Mutations in a nanobody designed against ribonuclease VapC

Target, ribonuclease VapC: MIYLESAAVVKLVHAEAETQALRDWLDERAETGWTSSVLAEIESSRALARHAPEAIARLHPVLDLIELVELDAGIRILAQTVKPATVRSLDAIHLATALRIRSQLTSFVTYDKRLADAAQAAGLTVDMPA

Starting nanobody (both chains numbered sequentially): QVQLVESGGGLVQAGGSLRLSCAASGSISGIKGMGWYRQAPGKQREVVATSYMLSGPKYADSVKGRFTISRDNDKNTVDLQMNNLKPEDTADYYCRAVPRAPLASVPSYWGQGTQVTVSS

Here is the predicted structure of the unmutated complex.
Amino acid sequence: MIYLESAAVVKLVHAEAETQALRDWLDERAETGWTSSVLAEIESSRALARHAPEAIARLHPVLDLIELVELDAGIRILAQTVKPATVRSLDAIHLATALRIRSQLTSFVTYDKRLADAAQAAGLTVDMPA
Amino acid sequence: QVQLVESGGGLVQAGGSLRLSCAASGSISGIKGMGWYRQAPGKQREVVATSYMLSGPKYADSVKGRFTISRDNDKNTVDLQMNNLKPEDTADYYCRAVPRAPLASVPSYWGQGTQVTVSS
Repeated sequence: MIYLESAAVVKLVHAEAETQALRDWLDERAETGWTSSVLAEIESSRALARHAPEAIARLHPVLDLIELVELDAGIRILAQTVKPATVRSLDAIHLATALRIRSQLTSFVTYDKRLADAAQAAGLTVDMPA
Repeated sequence: QVQLVESGGGLVQAGGSLRLSCAASGSISGIKGMGWYRQAPGKQREVVATSYMLSGPKYADSVKGRFTISRDNDKNTVDLQMNNLKPEDTADYYCRAVPRAPLASVPSYWGQGTQVTVSS
């Protein structure tokens, strides 16, 4: 499976420099499941409402392609201890969600340098298609 | 869970046109992409054209400019308009669908195929 954190989801619907490369990279991997946290639905909606409200109509078709993992007690506990402690709480939830399912993951997709470094240090394969 | 039914194949003279259609039915939880593949006698199956949710259509070099893929997400159909057909386009043509949540054991669904024969 491929894990897409919230900023990556936003990049799929709001044209940025990497958007086309990310779309192509994912479609080449369509036979693999795409997944995220349930937070991605909230975070991506709120980010688009602030920065690109015209793109909101394109969000739900993209979210329908992504399996959303519930925020359960196990993920909440794991998120409390992800390293380094400077990882922000919402990013810690993404990382904990990915780590809980790491045996099924082939990639963790983020463009945030700090989150990418934390994910790689935790043993995840990080991709930033561009 | 998903069944794919192709139609529109047949015999056509070189330079002619055909339109293939594929309809997905059954328990549909969502489809990431659909496409057309072909297999000529004694050859391996090859990609012809694909239409995925995130990117625009993609084509094999051998059909680019002659074939056009179109997809109707509301009907879960994918069509292949084939123009300026050549004898080397003679093959069995297969529809493929990739589900929203593919399993390692069932990463995609295939149709039974439709024969296209292009005579000179």

All structures and binding outcomes here came from computational prediction, not measurement.

Round 1 tested K32F in CDR1, where the binder's lysine hydrogen-bonded to the backbone of target A30 and T32 and lay against A30 and W34. The variant was predicted to perform far worse than the baseline, the best design so far. No reliable pose emerged, plausibly because phenylalanine cannot donate those hydrogen bonds.

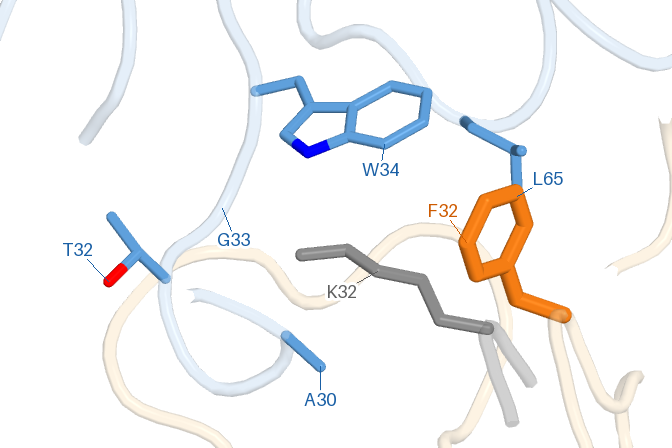
K32F near target A30, T32 and W34, with the old side chain gray, the new one orange and target residues blue. Throughout, dashed lines are the polar contacts of just the one model drawn; the text counts only contacts that most of the models share.

Round 2 combined K32F/G33L/V98I. Besides replacing the lysine, it changed binder G33, which had no stable contact, and V98 in CDR3, which rested on target A30 and E31. Predicted affinity fell sharply. The complex could not be modelled confidently, and K32F alone could account for that.

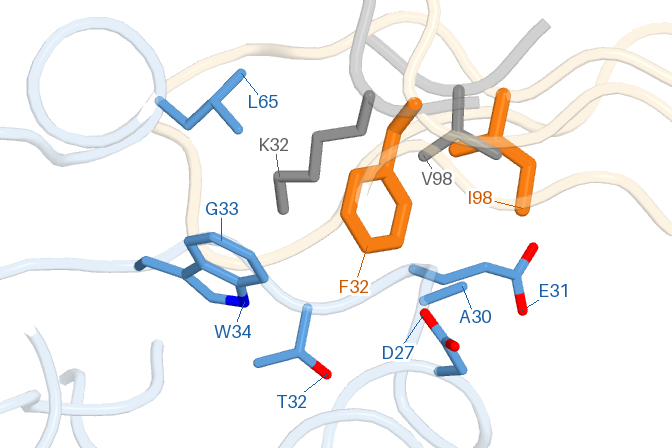
K32F and V98I near target A30, E31 and W34.

Round 3 tested V98I alone, enlarging the side chain over target A30 and E31. The variant looked like a better binder in the prediction and became the baseline. I98 touched only A30, but binder R100 gained contact with target I66, P102 reached target E67, and L103 formed a backbone hydrogen bond with target G33. The extra methyl group may have reseated CDR3, outweighing losses such as the bond from binder S55 to target D24.

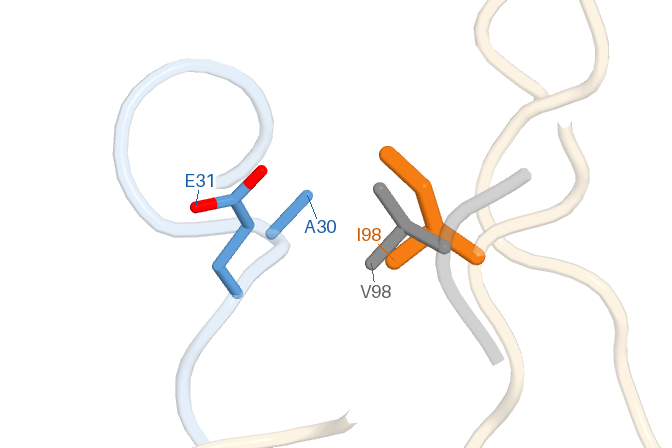
V98I beside target A30 and E31.

Round 4 introduced S55V in CDR2, where serine hydrogen-bonded to target D27 through both side chain and backbone. The variant was expected to bind far less tightly. It had no dependable pose, suggesting that the aspartate needed a hydroxyl partner, which valine lacks.

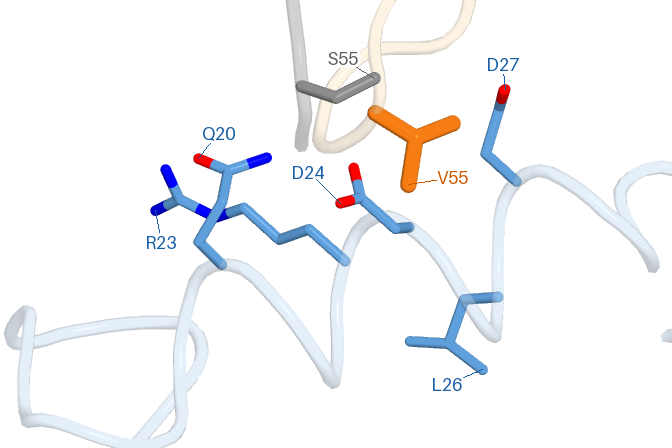
S55V near target D24 and D27.

Round 5 combined G33L/M53F/S55T. Binder G33 had no lasting contact, M53 lay against target L65, and S55 bonded to target D27. The variant was predicted to outperform the baseline and replaced it. F53 spread across target P61, V62 and L65, a nonpolar patch suited to an aromatic ring. T55 kept the D27 bonds and added packing against target R23 and D24, while L33 only grazed target A30. Binder K58 lost its salt bridge to D24. Broader packing probably helped, although no single mutation could be credited.

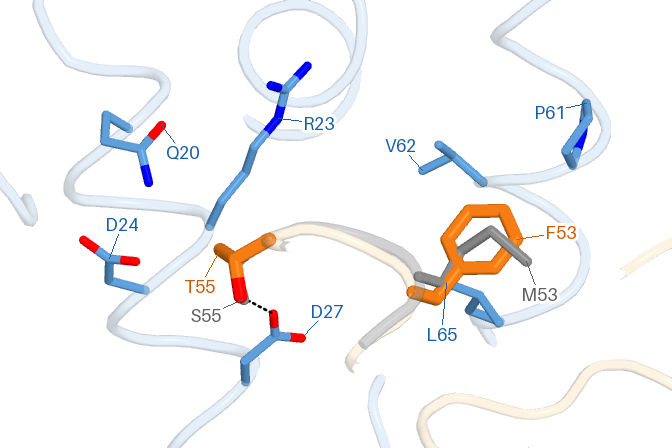
S55T and M53F near target R23, D24, D27, P61, V62 and L65.

Round 6 tested L54R, replacing a CDR2 leucine nestled among target R23, L26, D27 and W34. Computed affinity dropped steeply. No convincing pose was found, probably because a long, charged side chain fitted poorly in a partly hydrophobic site beside another arginine.

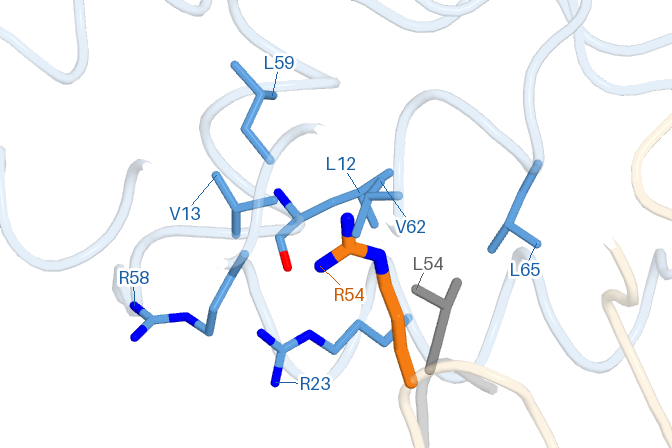
L54R, laid onto the earlier design's pose, near target L12, R23, V62 and L65.

Round 7 tested S29H at a CDR1 serine that only brushed target D64. In the model, it looked like neither a better nor a worse binder, and the baseline was kept. Histidine made the same marginal contact, consistent with a position on the rim of the interface.

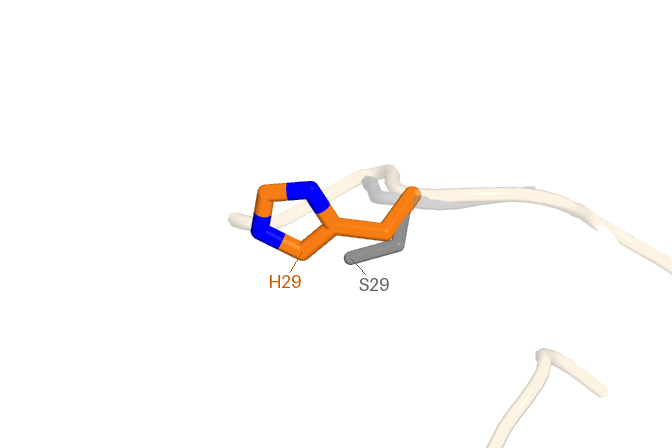
S29H, with no target residue close enough to be drawn.

Round 8 combined I31W/F53M/L54Q. Binder I31 skimmed target L65, F53 covered P61, V62 and L65, and L54 sat among R23, L26, D27 and W34. Binding was expected to be much weaker. The variant yielded no trustworthy pose. Polar glutamine at 54 was a plausible cause, echoing L54R, but the loss of the ring at 53 or the bulky tryptophan could have contributed.

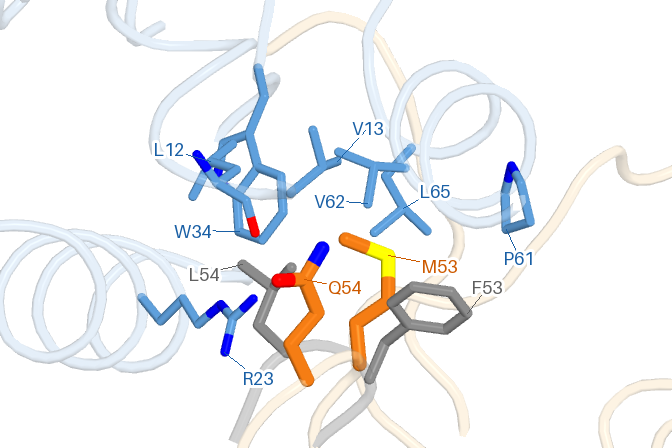
L54Q and F53M, laid onto the earlier design's pose, near target R23, W34, V62 and L65.

Round 9 combined K32I/R100H/S105K. Binder K32 bonded to the backbone of target A30 and T32, and S105 lightly touched target E31. R100 bonded to the backbone of target D64, lay along L65 and I66, and formed a salt bridge with E67. The variant was predicted to perform far worse than the baseline. Its placement was uncertain, perhaps because neither isoleucine nor histidine could stand in for a long, positively charged hydrogen-bond donor.

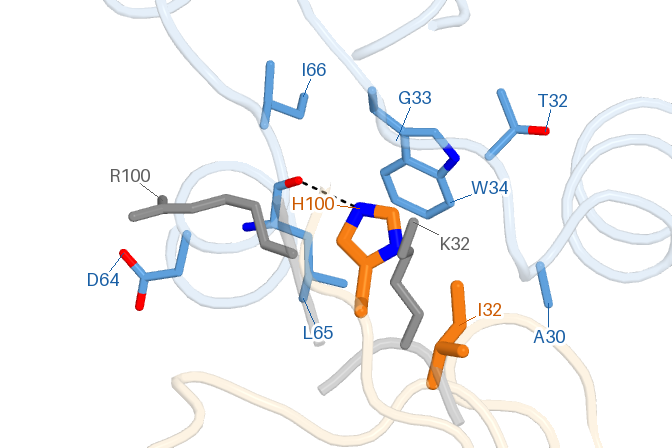
R100H and K32I near target A30, T32, D64 and L65.

Round 10 tested L103N at the CDR3 residue whose backbone paired with target G33. Affinity was predicted to decrease greatly. N103 made no persistent contact, binder R100 lost target I66 and its E67 salt bridge, and F53 lost target V62. Because the original bond involved only backbone atoms, leucine may have mattered by holding the loop in shape.

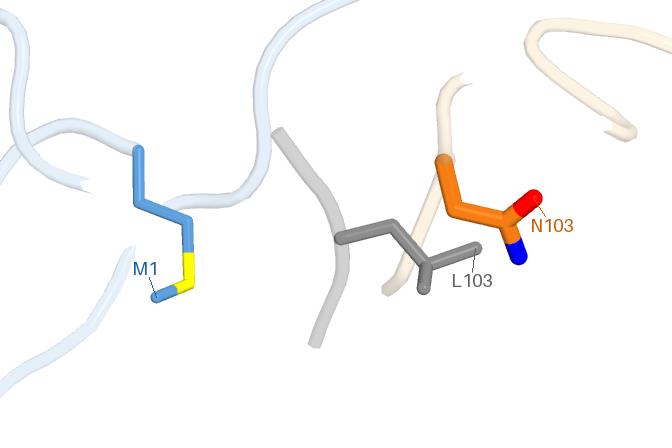
L103N near target M1.

Round 11 combined K32R/A104G/S108D. Binder K32 bonded to the backbone of target A30 and T32, the backbone of A104 bonded to target T32, and S108 grazed target E31. The modelled variant looked like a worse binder than the baseline. R32 preserved the lysine's hydrogen bonds, but G104 bonded to target Q104 instead of T32, and D108 had no stable contact. Binder L103 traded its bond to target G33 for packing on M1 and I101, and R100 lost its bond to target D64. Glycine may have loosened CDR3, though its effect was not isolated.

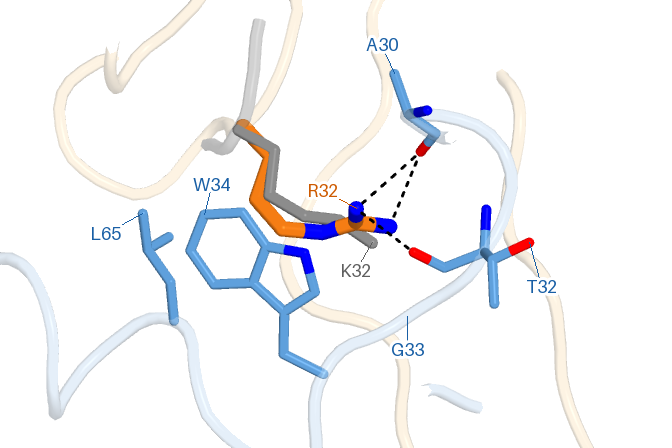
K32R near target A30, T32 and W34.

Round 12 combined S29M/R100Y/S105F. The binder's serines made glancing contacts with target D64 and E31, respectively, while R100 bonded to the D64 backbone and E67. The variant was expected to bind much less tightly. M29 had no lasting contact, F105 rested on E31, and binder A104 and V106 lost their contacts with target T32. Y100 lay against target D64 and L65 without either of the arginine's bonds, a likely contributor to the decline.

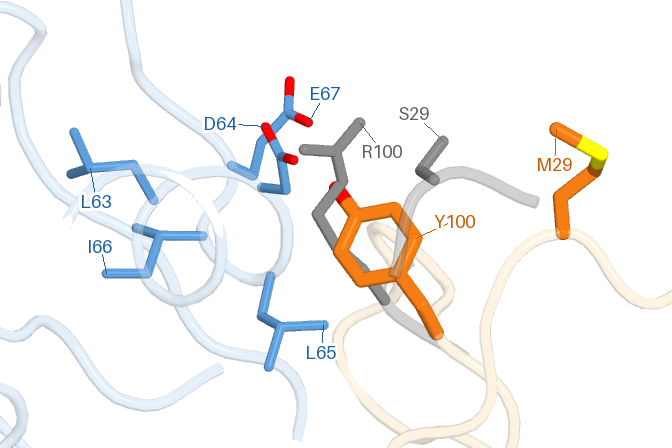
R100Y and S29M, with target D64, L65 and E67.

Round 13 tested A104L, at the binder alanine whose backbone bonded to target T32. Predicted performance was far below the baseline. L104 lost that bond and only brushed target M1 and Q104, while the pairing of binder L103 with target G33 disappeared. Binder K58 regained its salt bridge to target D24, evidently without compensating. Together with round 11, this suggested that alanine suited the loop's shape better than a larger or more flexible residue.

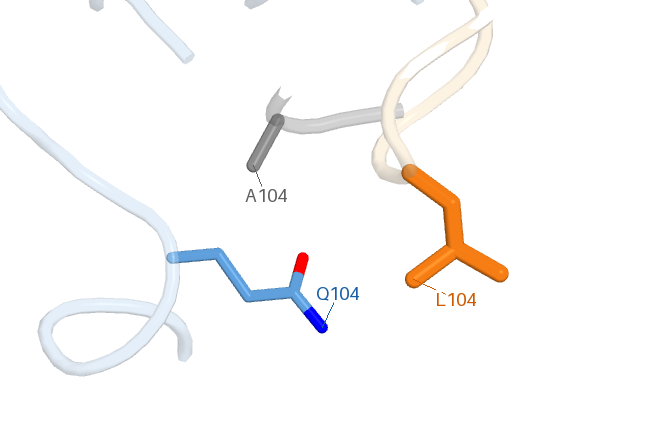
A104L near target Q104, with the old binder laid onto the new pose.

Round 14 tested R100D, reversing the charge that engaged target E67 and the D64 backbone. Modelled affinity decreased steeply. No credible pose remained, probably because the short aspartate could not make the arginine's bonds and was repelled by these acidic residues.

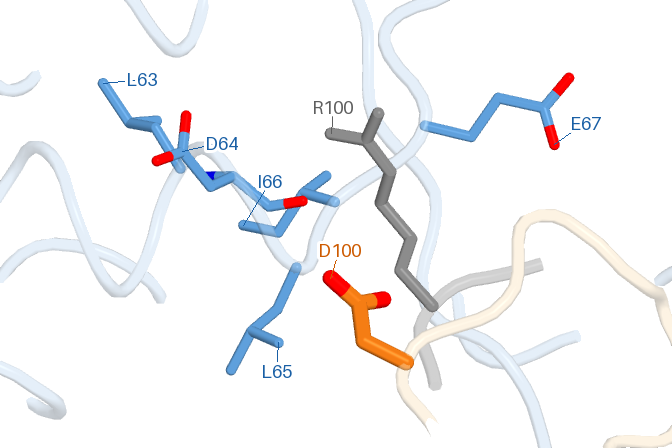
R100D near target D64, L65 and E67.

Round 15 tested P102K, where the CDR3 proline rested against target E67. By prediction, the variant looked like a worse binder. K102 touched E67 but formed no salt bridge. Binder A104 switched its backbone bond from target T32 to G33, and K32 lost contact with target L65. Proline's rigidity may have kept the loop in register.

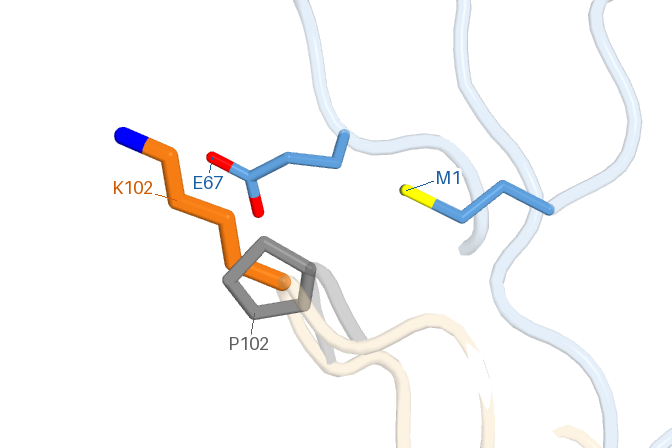
P102K near target M1 and E67.

Round 16 tested R96P at the base of CDR3, where arginine formed a salt bridge with target E31. Far weaker binding was expected. The variant could not be placed reliably. Proline removed the charge and may also have distorted the backbone leading into the loop.

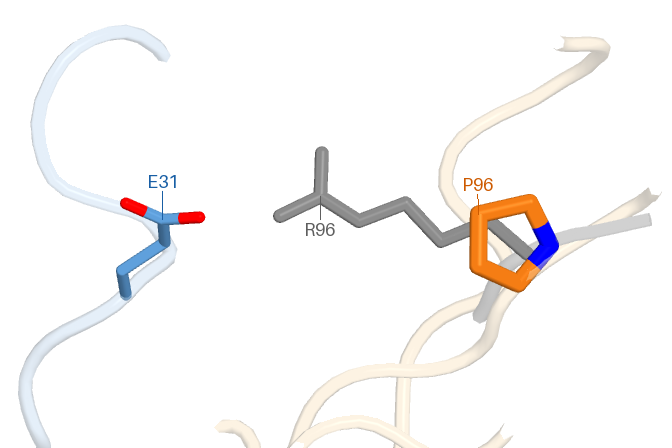
R96P, laid onto the earlier design's pose, near target E31.

The best design overall was the round 5 baseline, carrying G33L/M53F/S55T/V98I. Its interface was modelled confidently, and it was predicted to bind far better than the starting nanobody.

Final nanobody: QVQLVESGGGLVQAGGSLRLSCAASGSISGIKLMGWYRQAPGKQREVVATSYFLTGPKYADSVKGRFTISRDNDKNTVDLQMNNLKPEDTADYYCRAIPRAPLASVPSYWGQGTQVTVSS

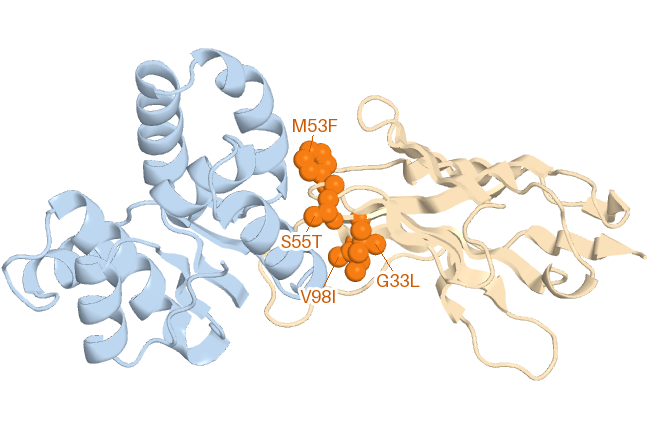
The final complex, with the target pale blue, the binder pale orange and side chains that differ from the start as orange spheres.

For this target, the predictions favored positively charged anchors around a hydrophobic center. The anchors were binder K32 against the backbone of target A30 and T32, R96 against target E31, and R100 against target D64 and E67. At the center, leucine was favored at binder position 54, beside target L26 and W34, and the best design placed an aromatic ring at 53 over target P61, V62 and L65. Binder position 55 appeared to need a hydroxyl for target D27, and isoleucine was preferred to valine at 98.

The predictions also favored keeping binder P102, L103 and A104, which appeared to align CDR3 for backbone bonds with target T32 and G33. Binder position 29 tolerated histidine without gain. The changes to avoid were removing the positive anchors, placing polar or charged residues at 54, losing the hydroxyl at 55, and reshaping the CDR3 tip.